A minibinder against a Streptomyces DUF222 domain-containing protein

Target sequence: MNTTTRALNQAEILVLIDAVLGWDLNGPGLPEPEIALGMVEDLTAYGRIAAGTLCTLCLSIPAHSAAGHGAQATLSEASRRLYLPPPHVTRRAVAHRAQNLARLCRALFRATAQVEEQARIARHTSQHVAQEGTPG

Starting binder, 71 residues: LIFFGDDFDPNDPKSYKKGIKKLLKAAKKDPKERGVYIGYVKNILAEPILDKPKFKKNKKQAEEVLAYLEA

Co-folded model of the target and the binder:
Amino acid sequence: MNTTTRALNQAEILVLIDAVLGWDLNGPGLPEPEIALGMVEDLTAYGRIAAGTLCTLCLSIPAHSAAGHGAQATLSEASRRLYLPPPHVTRRAVAHRAQNLARLCRALFRATAQVEEQARIARHTSQHVAQEGTPG
Amino acid sequence: LIFFGDDFDPNDPKSYKKGIKKLLKAAKKDPKERGVYIGYVKNILAEPILDKPKFKKNKKQAEEVLAYLEA
């Protein structure tokens, strides 16, 4: 089964996000707290990596662009949510935390896609100007 | 940061109503960061739970805030 020491890849985290967000917090189907805590740890670890990547990518775009503003909003949420103390060890509290982290991970994916697209556009434009002015 | 703290209940429409109201109030006090507040509202609107019937008013509230900020 899964080991507690490996980081999930993107495909694996997307499956986990879908599973976690499918839970009904008021329903009988919530996992045991220990199982859900493992999911919280996986989502936190992935989210921290994704936030660091997004922060680095933002250096390649204008901060006042729509993508830059969106990333700033998302990184502000990440800086708090990814470093909260452990939840109370109950089915509902742990599941609630996992769902919040899953939503944060989706926000990080959206912000990253937007920043990557903006950076690609900026690089393409800069390369055209440099080729016209300074062949190289 | 403040809008969706640890006491936020994503299954409670009142929690969304309160958070979106606080977001708008903060945005009005800090107009130079309008783009960042637009980002916060877009993150709220990306939540699938807002498509459920009991959150219809919250989704409309968030859409109205977004329209205000983008005007």

The site was mostly helical and rich in arginine. The binder's second helix lay against target residues from H69 to E77 and reached R110, the loop after it met R103 and R106, and the N-terminal loop touched R80, R92, H96 and R103. All structures and effects here were computed, with each verdict coming from a prediction and none from an assay. Each mutant was built on the best design so far, the incumbent, and compared with it. Mutations always refer to the binder.

G35→E and I38→K both fell in the second helix, where G35 had grazed the target's H69 and I38 had no stable contact. The pair was flagged as probably binding more loosely than the incumbent. No reliable pose emerged. A glutamate may have been crowded where glycine had fitted, or lysine may have disturbed the binder's own packing.

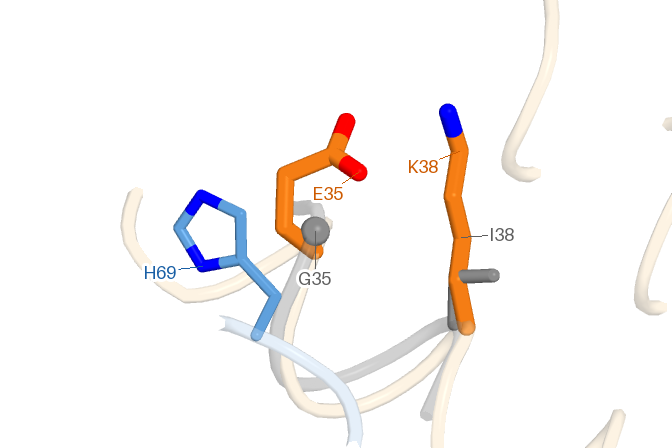
G35→E and I38→K with the target's H69, showing old side chains in gray, new ones in orange and target residues in blue. Dashes in these pictures mark polar contacts in a single prediction; only those that persist from model to model count as bonds in the text.

The next mutant combined F8→W in the N-terminal loop with Y40→R and A46→V in the second helix. On the target, F8 had hydrogen-bonded through its backbone to H96, Y40 had rested on A73 and E77 and bonded to S76, and A46 had touched R110. The predicted call was no difference, so the incumbent stayed. W8 and V46 kept the old contacts, while R40 held A73 and S76 but left E77 and approached the like-charged R80. The binder's F3 picked up E77 and L1 lost its bond to R80, so gains and losses may have cancelled.

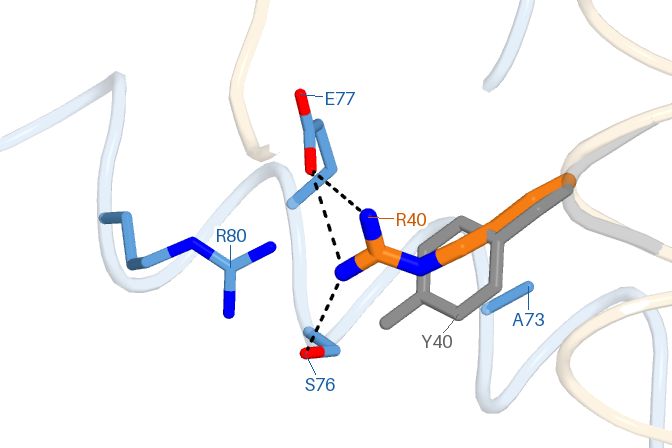
Y40→R with the target's A73, S76, E77 and R80.

N11→R changed a loop residue that had brushed the target's L25, and Y40→Q replaced the ring lying on A73 and E77. Together they hurt predicted binding badly. The complex could not be modelled with confidence. Glutamine may have been too short to span the surface that tyrosine and arginine reached, though an added positive charge at 11 could also have been responsible.

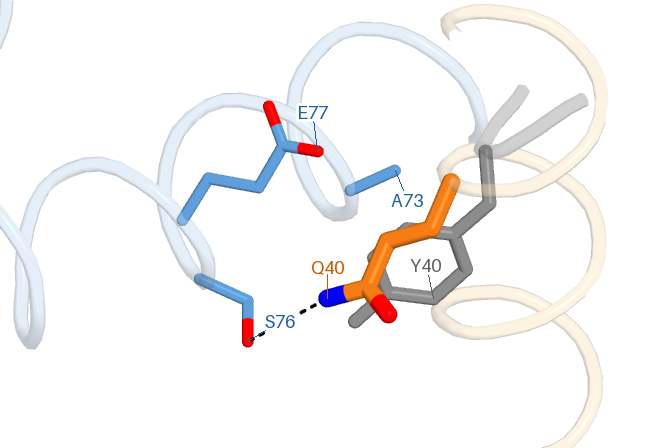
Y40→Q with the target's A73, S76 and E77.

L1→M and F4→L altered the N-terminal loop, where L1 had made a backbone hydrogen bond to the target's R80 and F4 had skimmed R80 and R81. Per the model, they probably raised affinity, and the mutant became the incumbent. Neither new residue held a steady contact, but the binder's F3 now leaned on the target's E77. The loop may have settled differently, although that contact had also appeared in the earlier mutant that made no difference.

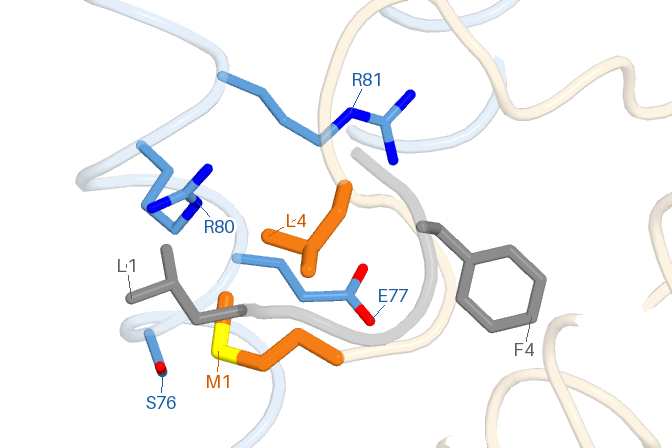
L1→M and F4→L with the target's S76, E77, R80 and R81.

D9→N removed a loop charge that by then lay only loosely against the target's L25, R92 and H96, and G35→T enlarged the helix residue beside H69. In the prediction, this mutant looked like a long step backward. It had no dependable pose. Weaker attraction to R92 was one plausible cause, and crowding at 35 another, since both mutants that replaced this glycine did poorly.

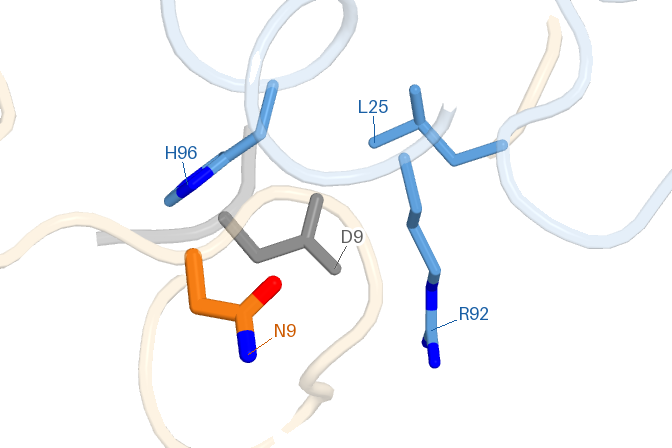
D9→N with the target's L25, R92 and H96.

E47→W stood alone, in the loop after the second helix. E47 had lain against the target's R103 and formed salt bridges with R103 and R106. The binder bearing tryptophan was predicted to underperform the incumbent by a wide margin. Its placement was uncertain, presumably because a bulky neutral ring could not replace a carboxylate between two arginines.

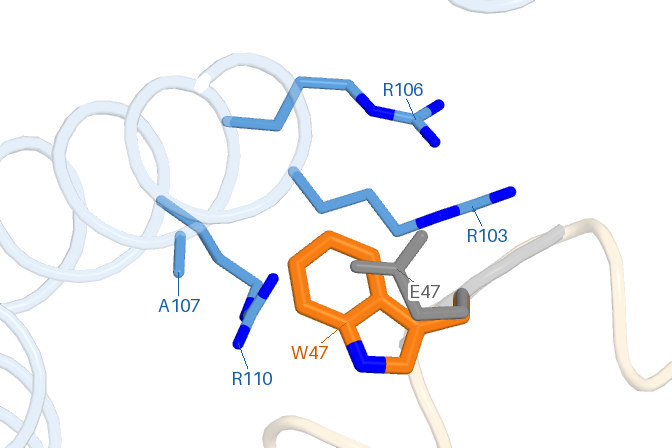
E47→W laid onto the earlier design's pose, with the target's R103, R106, A107 and R110.

I2→F and F8→D returned to the N-terminal loop, where I2 had just reached the target's E77 and F8 had bonded to H96. They were flagged as probably tighter than the incumbent, and both were carried forward. F2 still only grazed E77, and D8 kept the H96 bond, which needed only the backbone. The binder's L4 gained a backbone hydrogen bond to R81, and P10 settled against L25 and H96. A better-seated loop or the added negative charge may have helped, but neither mutation was tested alone.

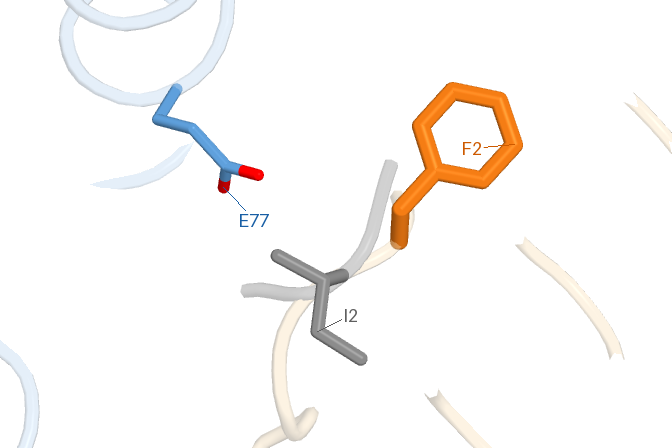
I2→F with the target's E77.

A46→L enlarged the second-helix residue that had rested on the target's R110. The computed call was much worse. Leucine still touched R110, so the contacts did not explain the drop. Since valine had been tolerated here alongside other mutations, leucine's longer reach may have kept neighbouring residues from seating.

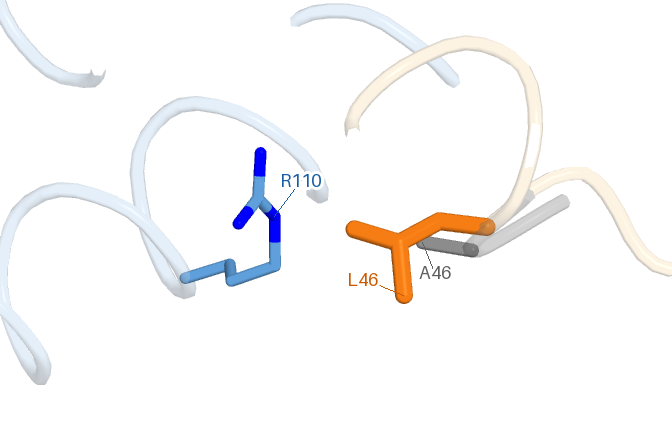
A46→L with the target's R110.

F3→Y added a hydroxyl to a loop ring then lying on the target's R103, and A46→T put a polar group against R110. Predicted binding suffered heavily. No trustworthy pose was found. Threonine is about the size of valine, so bulk at 46 seemed an insufficient reason, and burying either new hydroxyl without a partner could have been costly.

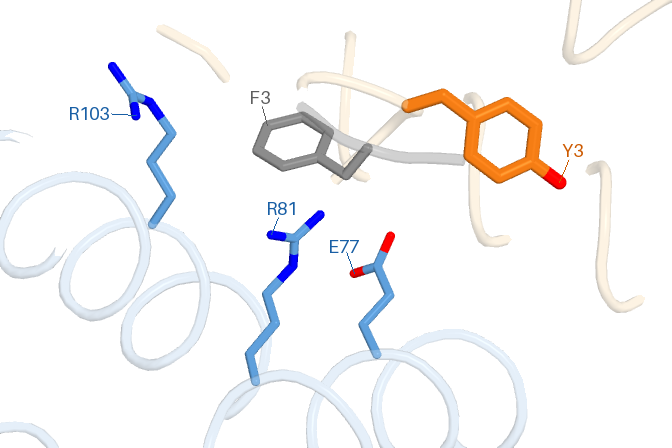
F3→Y with the target's E77, R81 and R103.

L4→S and E47→P affected separate loops. L4 had bonded through its backbone to the target's R81, and E47 had lain against R103 and paired with its charge. The model indicated a probable steep fall in affinity. It gave no firm pose. Proline removed the charge and restricted the backbone, which could have been enough, leaving serine's part unknown.

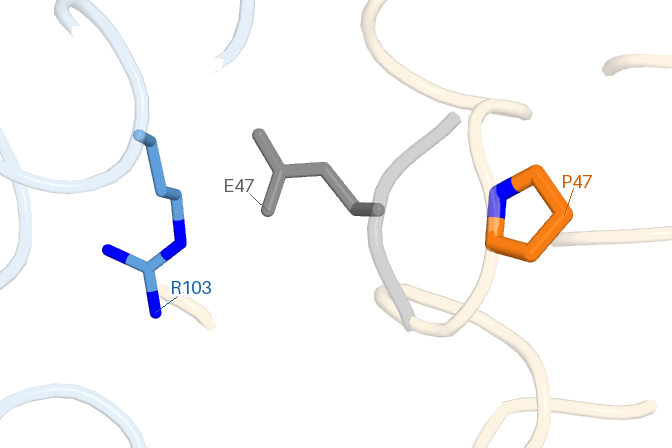
E47→P laid onto the earlier design's pose, with the target's R103.

E47→Q by itself swapped the acid paired with the target's R103 for an amide of nearly the same shape. The modelled mutant looked like a major setback. It could not be placed confidently. With size and hydrogen-bonding ability largely preserved, this strongly suggested that the negative charge itself mattered.

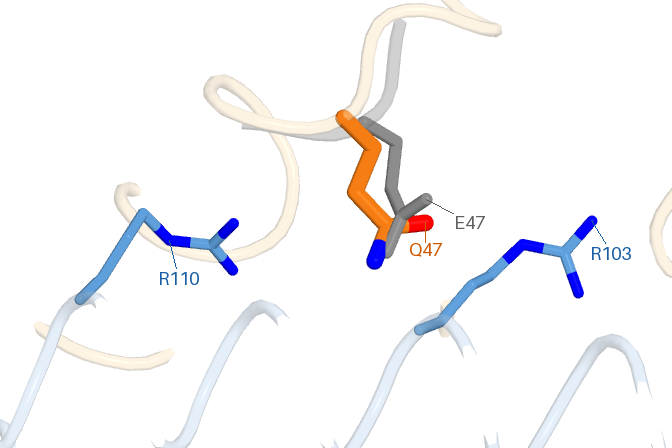
E47→Q laid onto the earlier design's pose, with the target's R103 and R110.

K17→E reversed a charge in the first helix, at a position with no lasting target contact. The binder bearing it outperformed the incumbent in the prediction and took its place. E17 made no steady contact either, and the binder's P10 came off the target's R103, so contacts offered no explanation. A more negative binder may have suited the arginine-rich site at long range, or the helix may have become more stable.

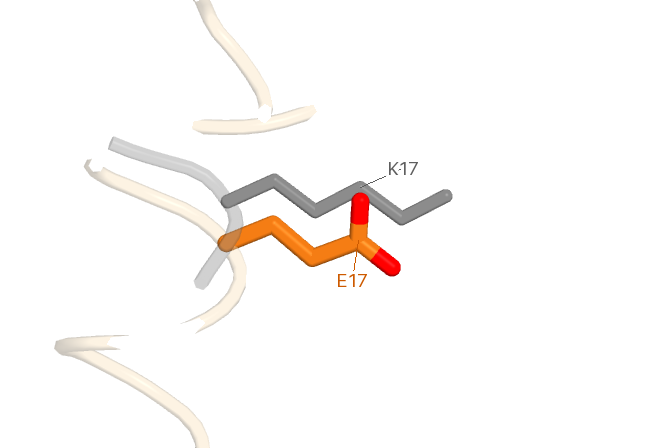
K17→E, with no target residue close enough to be drawn.

E47→R reversed the charge of the loop residue bridged to the target's R103. It was flagged as probably far looser than the incumbent. Again there was no credible pose. Arginine would have faced the target's own arginines, adding repulsion to the lost salt bridge.

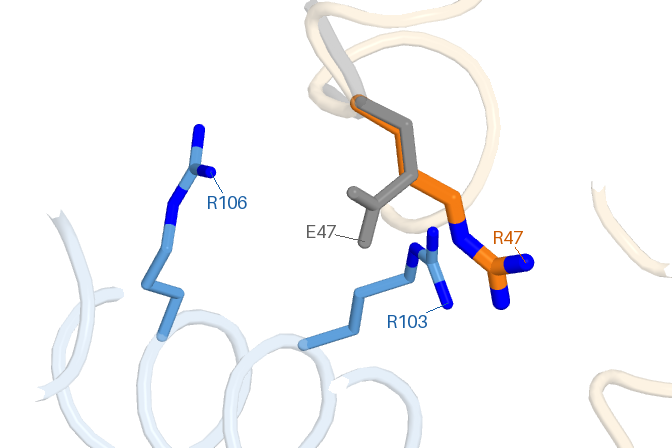
E47→R laid onto the earlier design's pose, with the target's R103 and R106.

Y40→V and K42→L both sat in the second helix. Y40 had covered the target's A73 and E77 and bonded to S76, while K42 had only brushed R110. The predicted call was much worse. The pose was unresolved, but valine could neither reach as far as tyrosine nor make its side-chain hydrogen bond. That was the likelier cause, though K42→L was never tested separately.

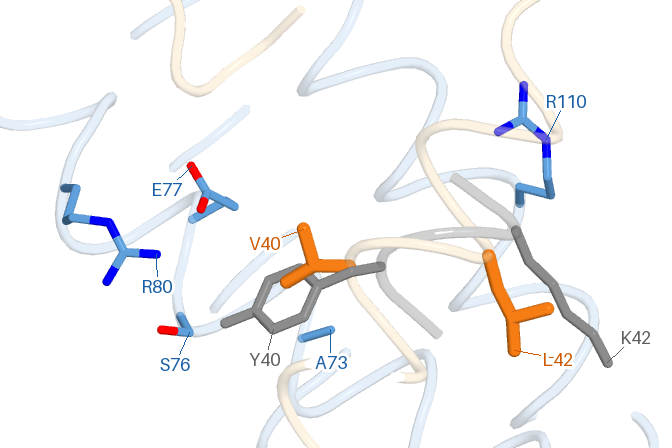
Y40→V and K42→L with the target's A73, S76, E77, R80 and R110.

D8→F restored the original ring at the loop position bonded to the target's H96. With it came Y16→L in the first helix, which had no steady contact, and E33→K at a loop residue grazing Q72. The three helped predicted binding and were all kept. F8 retained the H96 bond and also lay on R103, while L16 and K33 had no stable contacts. The binder's F3 gained a backbone bond to E77 and contact with R81, and L4 reached R103, although D6 and P10 left H96 and D6 stopped packing against R97. Gathering nonpolar side chains around R103 may have driven the gain, but no single mutation could be credited.

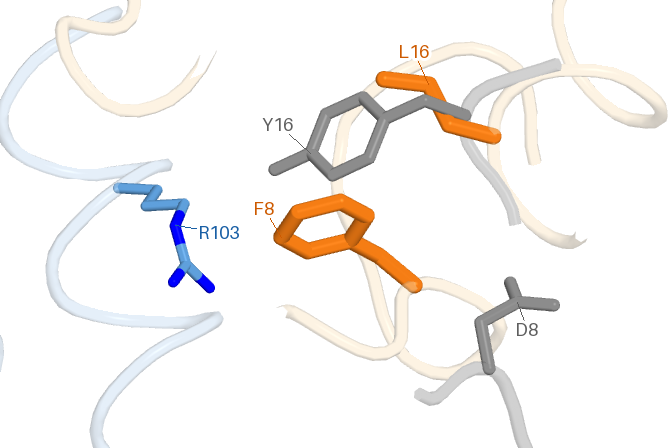
D8→F and Y16→L with the target's R103.

F3→L and L4→V shrank adjacent loop residues. F3 had nestled among the target's E77, R81, R103 and A107, with a backbone bond to E77, and L4 had rested on R103. Per the model, they probably lowered affinity. Both new residues merely grazed E77, and the binder also lost the backbone bonds from F2 to E77 and G5 to N100, plus the D6 salt bridge to R97. The smaller side chains apparently no longer held the loop in place.

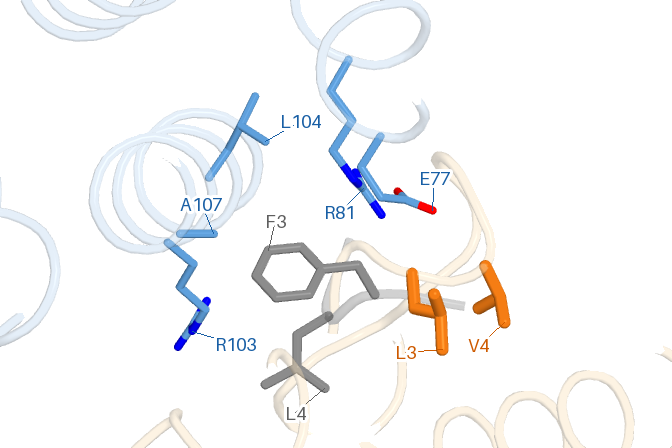
F3→L and L4→V with the target's E77, R81, R103, L104 and A107.

F8→L replaced the loop ring lying on the target's R103, and P48→Y replaced the proline against R106, just past the second helix. The prediction made this look like a large step backward. L8 kept the H96 bond but left R103, and Y48 lay on R103 instead of R106. The binder's P10 regained H96 and E47 added a backbone bond to R103, but residues 1 to 3 lost their backbone bonds to E77. Either the missing ring or a reshaped loop at 48 could have unseated the N-terminus.

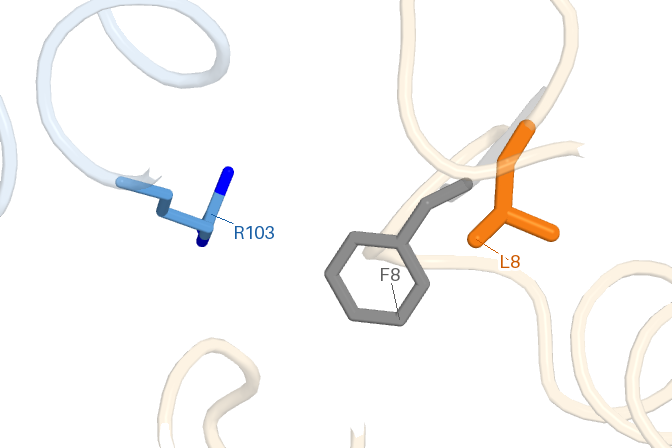
F8→L with the target's R103.

L4→D put an acid at the loop position resting on the target's R103, and V36→E put another in the second helix, against H69, Q72 and A73. The binder bearing them was predicted to fall far short of the incumbent. No convincing pose remained. Both traded nonpolar contact for a charge that is costly to bury, suggesting that acids suited this target only in particular places.

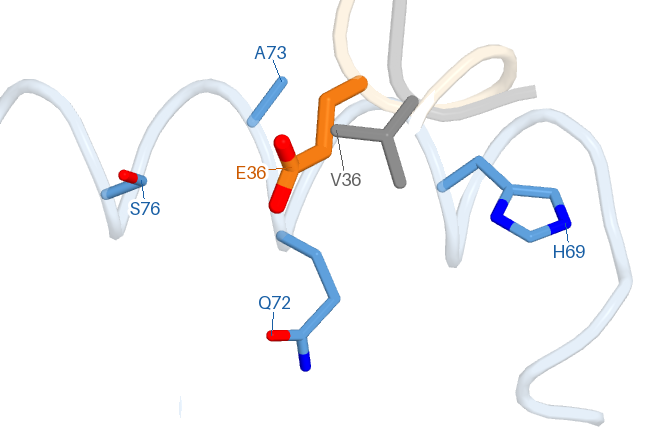
V36→E with the target's H69, Q72, A73 and S76.

The best design overall carried L1→M, I2→F, F4→L, Y16→L, K17→E and E33→K, with position 8 back at phenylalanine. It had a confidently modelled interface and was predicted to bind far better than the start.

Final binder: MFFLGDDFDPNDPKSLEKGIKKLLKAAKKDPKKRGVYIGYVKNILAEPILDKPKFKKNKKQAEEVLAYLEA

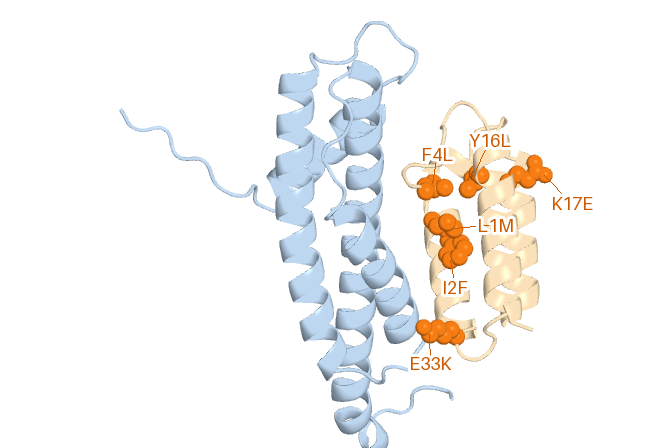
The whole final complex, with the target in pale blue, the binder in pale orange and side chains that differ from the start as orange spheres.

The predictions most clearly favored a glutamate at binder position 47, beside the target's R103 and R106, since neutral, bulky and positive replacements all did far worse. They also favored an N-terminal loop with phenylalanine at 3 and leucine at 4 against R103, and backbone bonds to E77, N100 and H96. Position 8 accepted varied side chains, though phenylalanine added contact with R103 in the final design. The binder's D6 and D9 paired with the target's R97 and R92.

Along the second helix, the predictions favored glycine at 35, nonpolar valine at 36, a long hydrogen-bonding side chain such as tyrosine at 40 and a small residue at 46, followed by proline at 48. Most of these preferences rested on combined mutants, and the binder's N43, bonded to the target's T74, was never varied. The changes to avoid were losing the charge at 47, putting leucine at 46 and, less certainly, shortening 3 or 40 or putting acids at 4 and 36.